Target, the bacterial pyr operon regulator and uracil phosphoribosyltransferase PyrR: MSVLLEVDQLMDKLEAGLQHLLAERNIEAPLVIGIRTGGVWVADILGRRLGIEEPFGELDISFYRDDFSRIGLNPKVTPSNLPFDTEGRDIILVDDVIMSGRTIRAAMNELFDYGRPASIILAALVDLDARELPIRPDVAGQSLTLKAGQRLKLRGPDPLRLEYQETEQ

Starting design, an 83-residue minibinder: SIYERFPEFDKYFIKNVIVVLKKLYRFYVAEVRANGEEIDDDEVFDEVVSAGIEFFKKELGIDSEEFRELVREAVRLVIREER

In silico complex, binder last:
């Protein structure tokens, strides 16, 4: 499958899938957290569509990336902003495009520094079939496979659009 | 509690500050141990406070005497909890 849906269509599928899953799991008061940067744009829209009154959270994963240099003294890091308590809460963790799963692993590390949520639902606009870890979204707008040398980038914040890009080989 | 002592700051902001300072503490202690040095709580306090104040000044533009006091109290809490 290679035909990418429009962002509005992906958002509709994400919203519907999440509404179904929240009802199925009897989750009434989820929090929304977006992974910077594209995940934050998606989380903002998704939170409004789902009618979630609490502001969405923003998660920065820099402390847990493989290339994070030792040094709180000199990092180029914008701290995460979680305007709520996560302890015992149900979390919708949002990214724009999931590929290897390494970003999600780092996001899990960051999230658990803030407390111990009751559950985490992983949501993404696009799930690419390129996992390097046993991590996949619980809800995706679309799953697809890219051609060799392609990547997919979310542009935004207004308007949101997905673009194919070619990597240099 | 630290939240009651600093009512001028939003409680969730205080939590975010504590989490950053905890990470700065962990990285500093790991560096000290990697160099074969012993942990000195007074030195840890000074270095992590300084790093924390500079971090928030640089990244969020926040610096005030009230905020510096918050950072000092938060680092005391982190040292007690992480030891």
């Amino acid at each position: 499958m290679s035909v990418l849906l429009e962002v509005d269509q992906l958002m509709d599928k994400l919203e519907a899938g999440l509404q179904h899953l929240l009802a199925e799991r009897n989750i009434e008061a989820p929090l929304v957290i977006g992974i910077r940067t594209g995940g934050v744009w998606v989380a903002d829209i998704l939170g409004r569509r789902l009618g979630i009154e609490e502001p969405f959270g923003e998660l920065d994963i820099s402390f847990y990336r493989d290339d994070f240099s030792r040094i709180g003294l000199n990092p180029k890091v914008t701290p995460s902003n979680l305007p709520f308590d996560t302890e015992g809460r149900d979390i919708i963790l949002v990214d724009d495009v999931i590929m290897s799963g390494r970003t999600i692993r780092a996001a899990m590390n960051e999230l658990f520094d803030y407390g111990r949520p009751a559950s985490i639902i992983l949501a993404a606009l696009v799930d690419l079939d390129a996992r390097e870890l046993p991590i996949r979204p619980d809800v995706a707008g679309q799953s697809l496979t890219l051609k060799a040398g392609q990547r997919l980038k979310l542009r935004g914040p207004d308007p949101l659009r997905l673009e194919y890009q070619e990597t240099e080989q | 509690s630290i939240y009651e002592r600093f009512p001028e700051f939003d409680k969730y902001f205080i939590k975010n500050v504590i989490v950053v300072l905890k990470k700065l503490y962990r990285f500093y202690v790991a560096e000290v141990r990697a160099n074969g040095e012993e942990i000195d709580d007074d030195e840890v306090f000074d270095e992590v406070v300084s790093a924390g104040i500079e971090f928030f000044k640089k990244e969020l533009g926040i610096d005030s005497e009230e905020f510096r006091e918050l950072v000092r109290e938060a680092v005391r809490l982190v040292i007690r909890e992480e030891r």

The site on PyrR combined a helical patch, bearing E110, D113 and Y114, with loop residues between D60 and D85. The starting binder laid its first helix against both, while its second helix met the loops around target P79. All structures and effects described here came from computational prediction, and none was measured.

## Variant 1: position 55

Replacing F with V at position 55 gave a large gain in predicted binding over the starting design. In the binder's second helix, F55 had touched target V77 and P79. Valine kept only P79, but binder V20 now reached it too, and binder F27 added target R70 and P75. The smaller side chain may have let the first helix settle closer. V55 was carried forward.

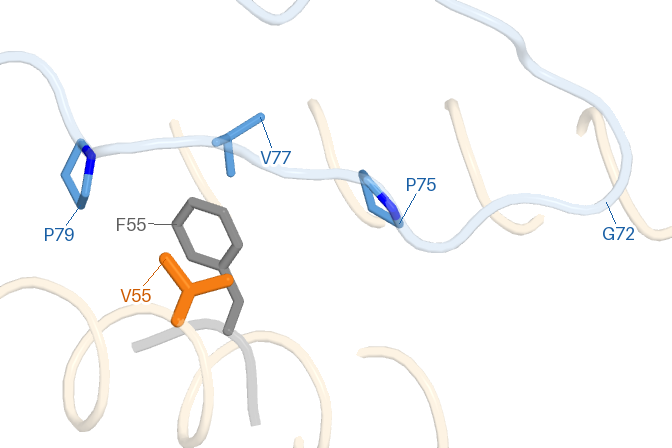
F (gray) to V (orange) at position 55, with target G72, P75, V77 and P79 in blue. Throughout, dashed lines are the polar contacts of just the one model drawn; the text counts only contacts that most of the models share.

## Variant 2: positions 12 and 27

With Y to F at position 12 and F to I at position 27, binding was expected to fall below that of the best design so far. Both sat in the first helix. F12 kept the tyrosine's contacts with target P83, F84 and D85, whereas I27 retained target F68 but traded F63, R70, L73 and P75 for Y64. That loss may have outweighed the hydrogen bonds newly made by binder N16, though neither replacement was tested alone.

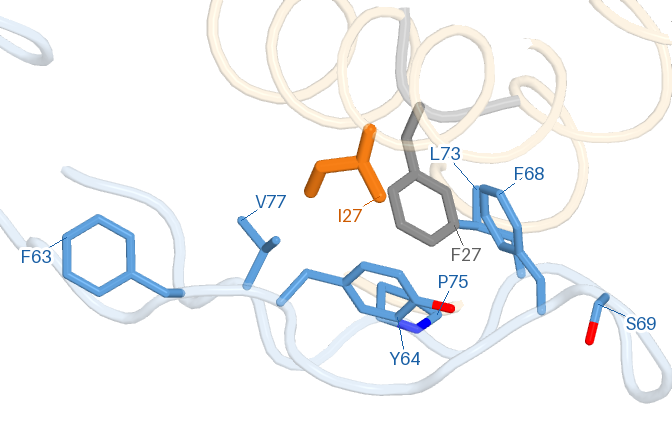
F to I at position 27, with target residues including F63, Y64, F68 and P75.

## Variant 3: positions 20 and 27

V to T at position 20, together with F to L at position 27, seemed to help predicted binding. T20 stayed against target P79, and L27 kept only target F63 and F68. The pose shifted, and binder N16 gained hydrogen bonds to target N81 and the L82 backbone. Those bonds also appeared in variant 2, so they could not be the whole explanation; leucine may have suited the aromatic patch better than isoleucine. Both replacements were carried forward.

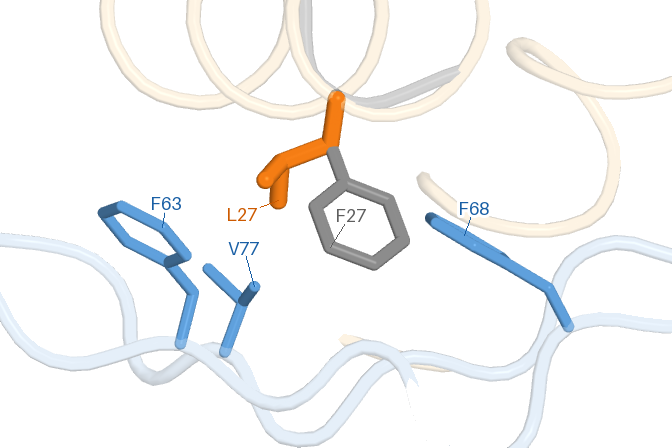
F to L at position 27, with the old binder laid onto the new pose beside target F63, F68 and V77.

## Variant 4: position 15

K to M at position 15 yielded a binder predicted to grip about as firmly as the best design so far. Methionine lay against target Y114 as lysine had, suggesting that this first-helix contact did not need a charge. K15 stayed.

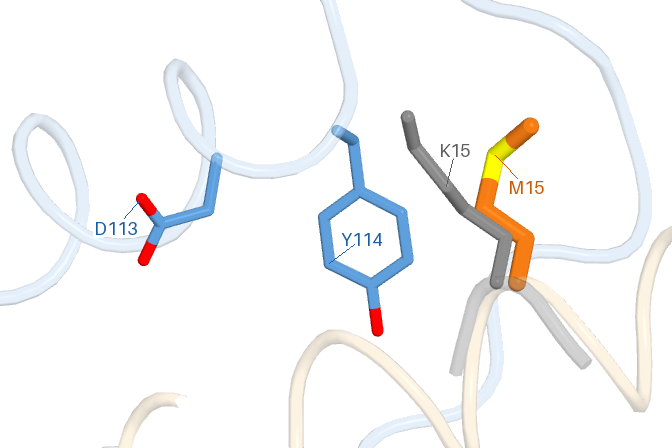
K to M at position 15, with target D113 and Y114.

## Variant 5: position 12

For Y to P at position 12, computed binding was roughly level with the best design so far. Proline kept target P83 and F84 but lost D85, while binder L60 picked up target P79. A small nonpolar ring apparently served as well as an aromatic one here. The replacement was not adopted from this variant.

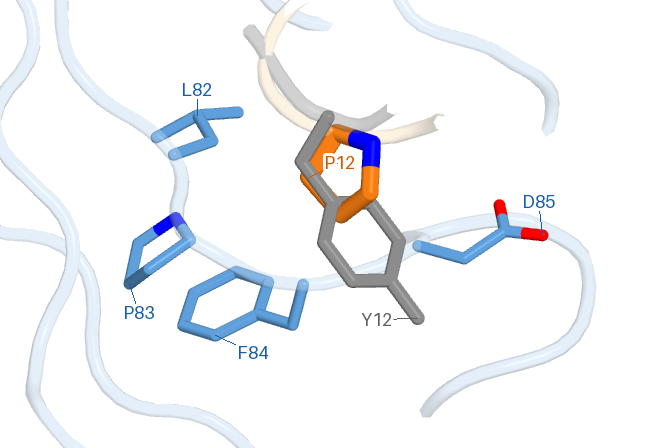
Y to P at position 12, with target L82, P83, F84 and D85.

## Variant 6: positions 12 and 16

When the binder took on Y to F at position 12 and N to F at position 16, the result was a large loss of predicted binding. Binder N16 had hydrogen-bonded to target N81, Y114 and the L82 backbone, which a phenylalanine side chain cannot do. That was a plausible cause, but the variant could not be placed reliably on the target, and a cost from F12 could not be excluded.

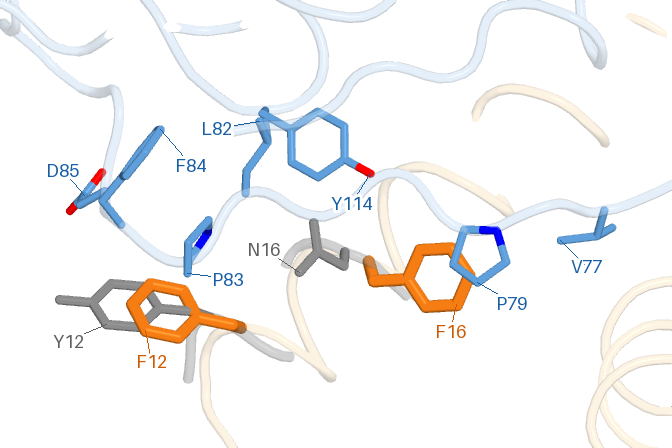
N to F at position 16 and Y to F at position 12, with target residues including L82, P83, F84 and Y114.

## Variant 7: position 15

K to H at position 15 seemed to matter little for predicted binding. Histidine kept the contact with target Y114 and added a hydrogen bond to its backbone, while binder E31 met target R70. The additions brought no clear benefit, and K15 stayed.

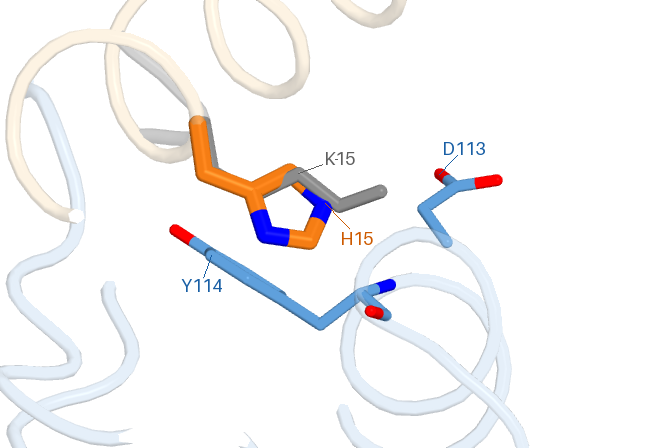
K to H at position 15, with target D113 and Y114.

## Variant 8: positions 55 and 56

V to I at position 55 and F to L at position 56 produced a weaker modelled grip than the best design so far. Binder residue 55 moved from target P79 to P75, while L56 remained on P79 and binder L60 joined it. Valine may have been the better size, consistent with variant 1, but removing the ring at position 56 could also have been responsible.

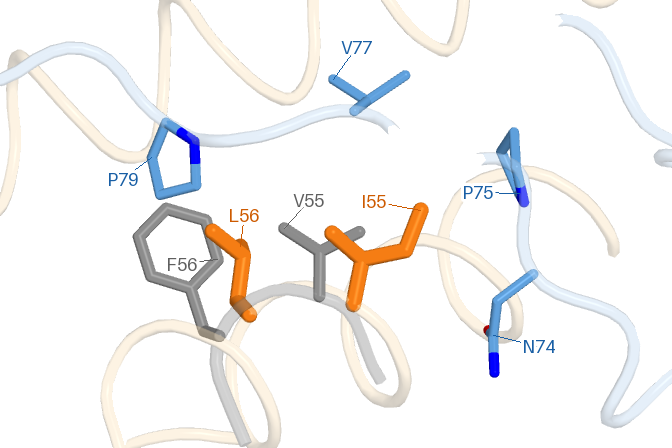
V to I at position 55 and F to L at position 56, with target N74, P75, V77 and P79.

## Variant 9: position 48

For V to W at position 48, the prediction was a loss of binding relative to the best design so far. Neither side chain at this second-helix position touched the target consistently, so the contacts did not explain the result.

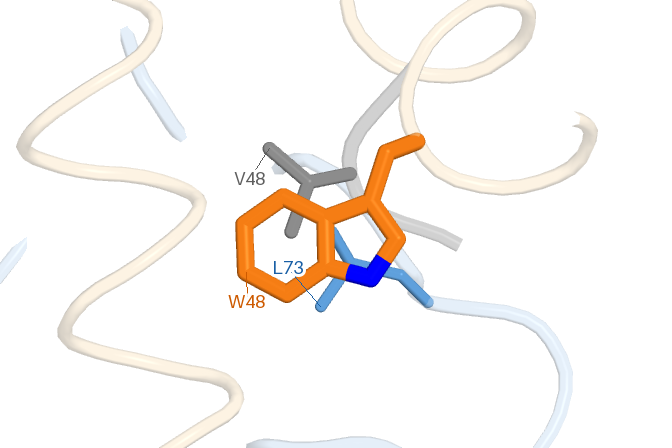
V to W at position 48, with target L73.

## Variant 10: position 26

Giving the binder R to Y at position 26 was expected to weaken binding. R26, in the first helix, had formed a salt bridge with target D113, whereas tyrosine found no lasting partner. Binder N16 also lost its hold on target N81 and its packing against Y114. The acidic patch appeared to favor a positive side chain here.

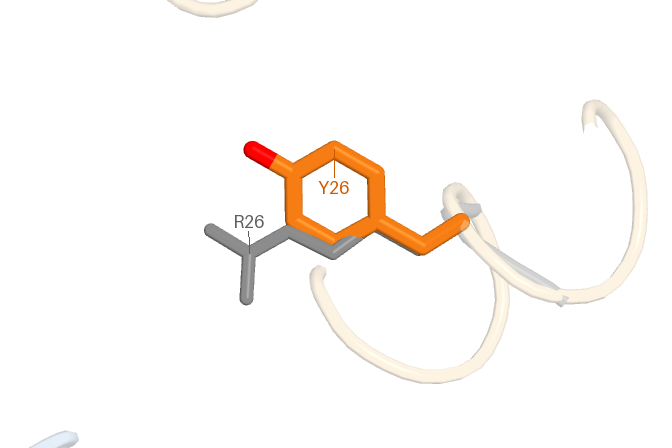
R to Y at position 26, with the old binder laid onto the new pose.

## Variant 11: position 31

E to M at position 31 appeared to leave computed binding about the same. Methionine kept the glutamate's contact with target F68 and added S69. This end of the first helix seemed not to depend on a negative charge, and E31 stayed.

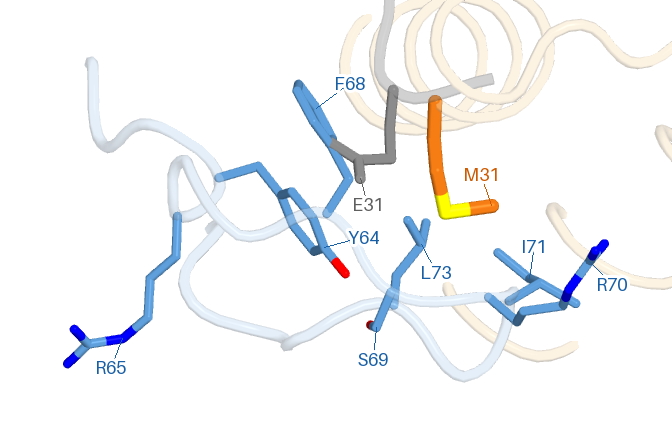
E to M at position 31, with target residues including F68, S69 and R70.

## Variant 12: positions 15 and 59

K to R at position 15 and E to I at position 59 yielded a binder predicted to hold far less firmly than the best design so far. R15 kept target Y114 and added a salt bridge to D85 and hydrogen bonds to the L82 and F84 backbones. In the second helix, I59 kept target P79 but lost T78, and binder N16 no longer rested against target Y114. The new polar contacts did not ensure a benefit, and the cost could not be assigned to either replacement.

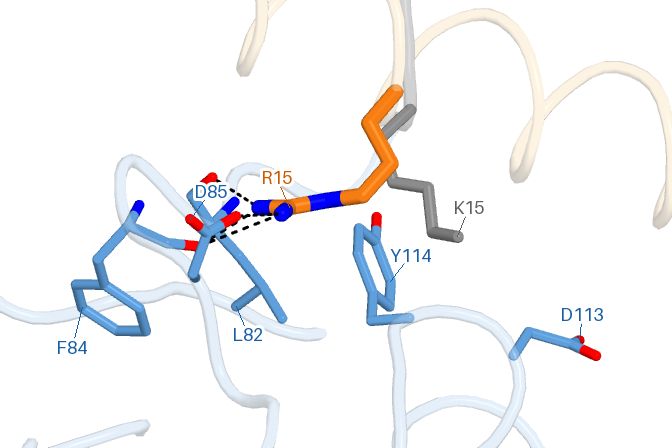
K to R at position 15, with target L82, F84, D85, D113 and Y114.

## Variant 13: positions 12 and 15

Combining Y to P at position 12 with K to N at position 15 gave a gain in predicted binding over the best design so far. P12 kept target P83 and F84, and N15 kept target Y114. Target D85, no longer touched by position 12, formed a salt bridge with binder K11, which may have contributed. Proline alone had been neutral, so the gain seemed to require N15, either by itself or in combination. Both were carried forward.

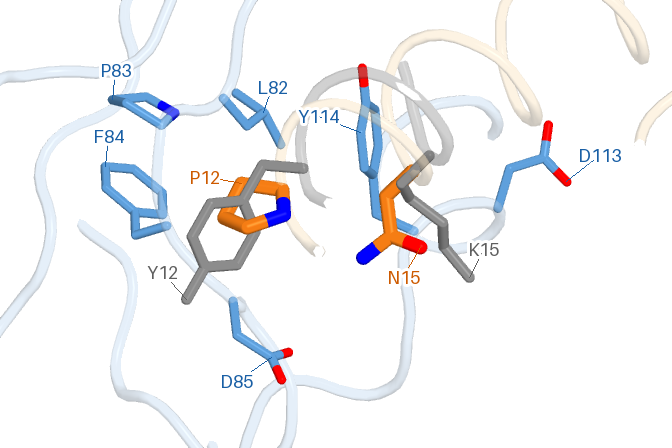
Y to P at position 12 and K to N at position 15, with target residues including P83, F84, D85 and Y114.

## Variant 14: positions 22 and 31

With K to Q at position 22 and E to L at position 31, binding was expected to drop sharply. Binder K22 had rested against target D113, which glutamine only grazed, and L31 lost the glutamate's faint contact with target R70. Binder N15 and N16 lost their packing against target Y114 and binder V19 left target E110, although binder R26 gained a hydrogen bond to target Y64. Since position 31 had tolerated methionine, removing the positive charge near D113 was the likelier cause, but it was not isolated.

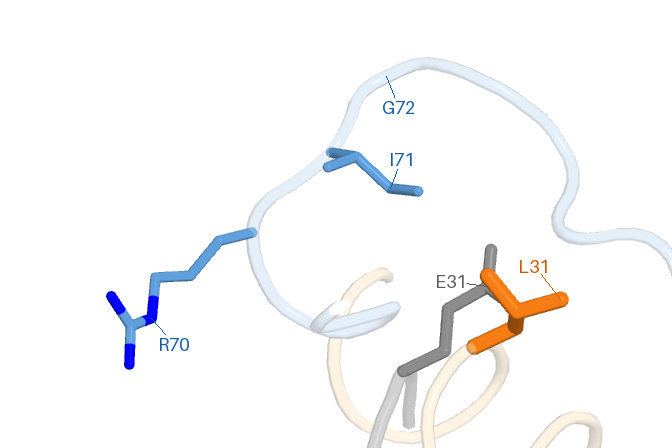
E to L at position 31, with target R70, I71 and G72.

## Variant 15: positions 23 and 26

K to L at position 23, paired with R to H at position 26, seemed to hurt predicted binding. K23 had made a salt bridge with target E110 and a hydrogen bond to the D60 backbone; leucine instead touched target F63. H26 lost the bridge to target D113. Binder K22 formed its own bridge to D113, apparently too little to make up for the missing charges.

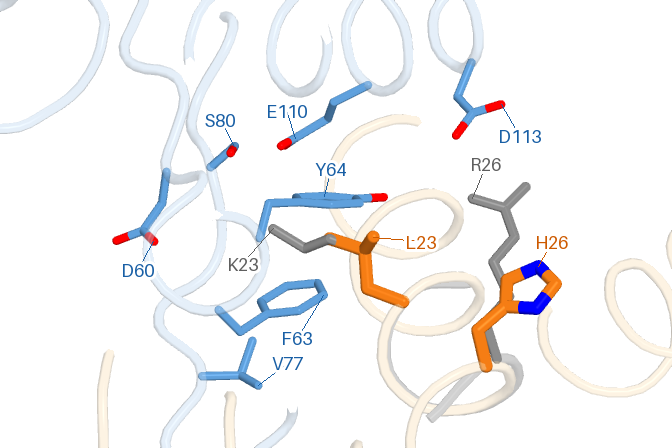
K to L at position 23 and R to H at position 26, with target residues including D60, F63, E110 and D113.

## Variant 16: positions 20 and 59

T to I at position 20 and E to D at position 59 produced a much weaker modelled grip than the best design so far. Both positions still touched target P79. However, binder N16 lost target N81 and binder N15 lost target Y114, while binder R26 and L27 gained target Y64 and R70, respectively. Altered shapes around P79 may have disturbed the seating of the first helix, through either replacement or both.

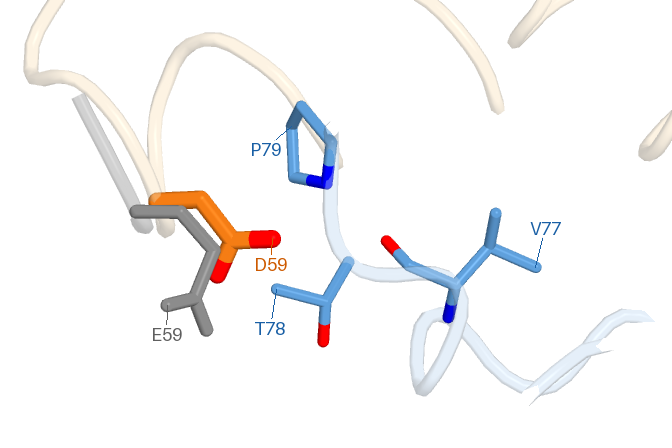
E to D at position 59, with target V77, T78 and P79.

## The resulting design

Variant 13 was the best overall, with a confidently modelled interface and far better predicted binding than the start. It carried Y to P at position 12, K to N at position 15, V to T at position 20, F to L at position 27 and F to V at position 55.

Its sequence: SIYERFPEFDKPFINNVIVTLKKLYRLYVAEVRANGEEIDDDEVFDEVVSAGIEVFKKELGIDSEEFRELVREAVRLVIREER

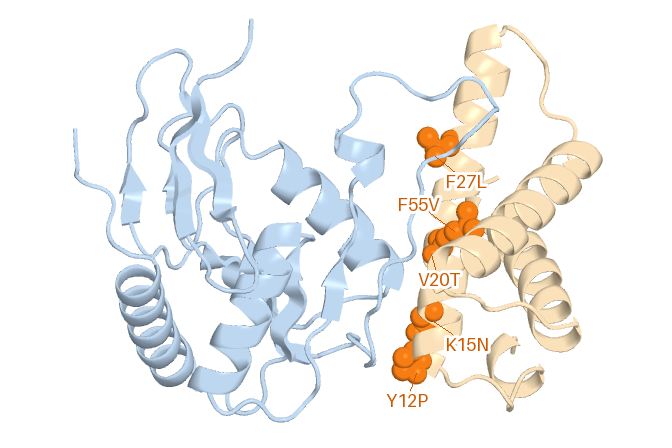
The final complex, with the target pale blue, the binder pale orange and side chains that differ from the start as orange spheres.

The predictions favored positive side chains at binder positions 22, 23 and 26, facing target E110 and D113, with the most direct evidence for R26. They also favored a small hydrogen-bonding residue, binder N16, among target N81, L82 and Y114, with binder N15 and V19 against Y114. Nearby, the best design placed P12 on target P83 and F84, and K11 opposite target D85. Around target P79, the preferred binder arrangement was a compact V55 together with T20, F56 and E59.

Binder positions 12, 15 and 31 tolerated the single replacements tried. The predictions argued against phenylalanine at position 55, tryptophan at position 48 and removal of the positive charges facing the acidic patch. On evidence from paired replacements only, they also disfavored phenylalanine at positions 12 and 16, isoleucine at positions 20, 27 and 55, and exchanging E59 for isoleucine or aspartate.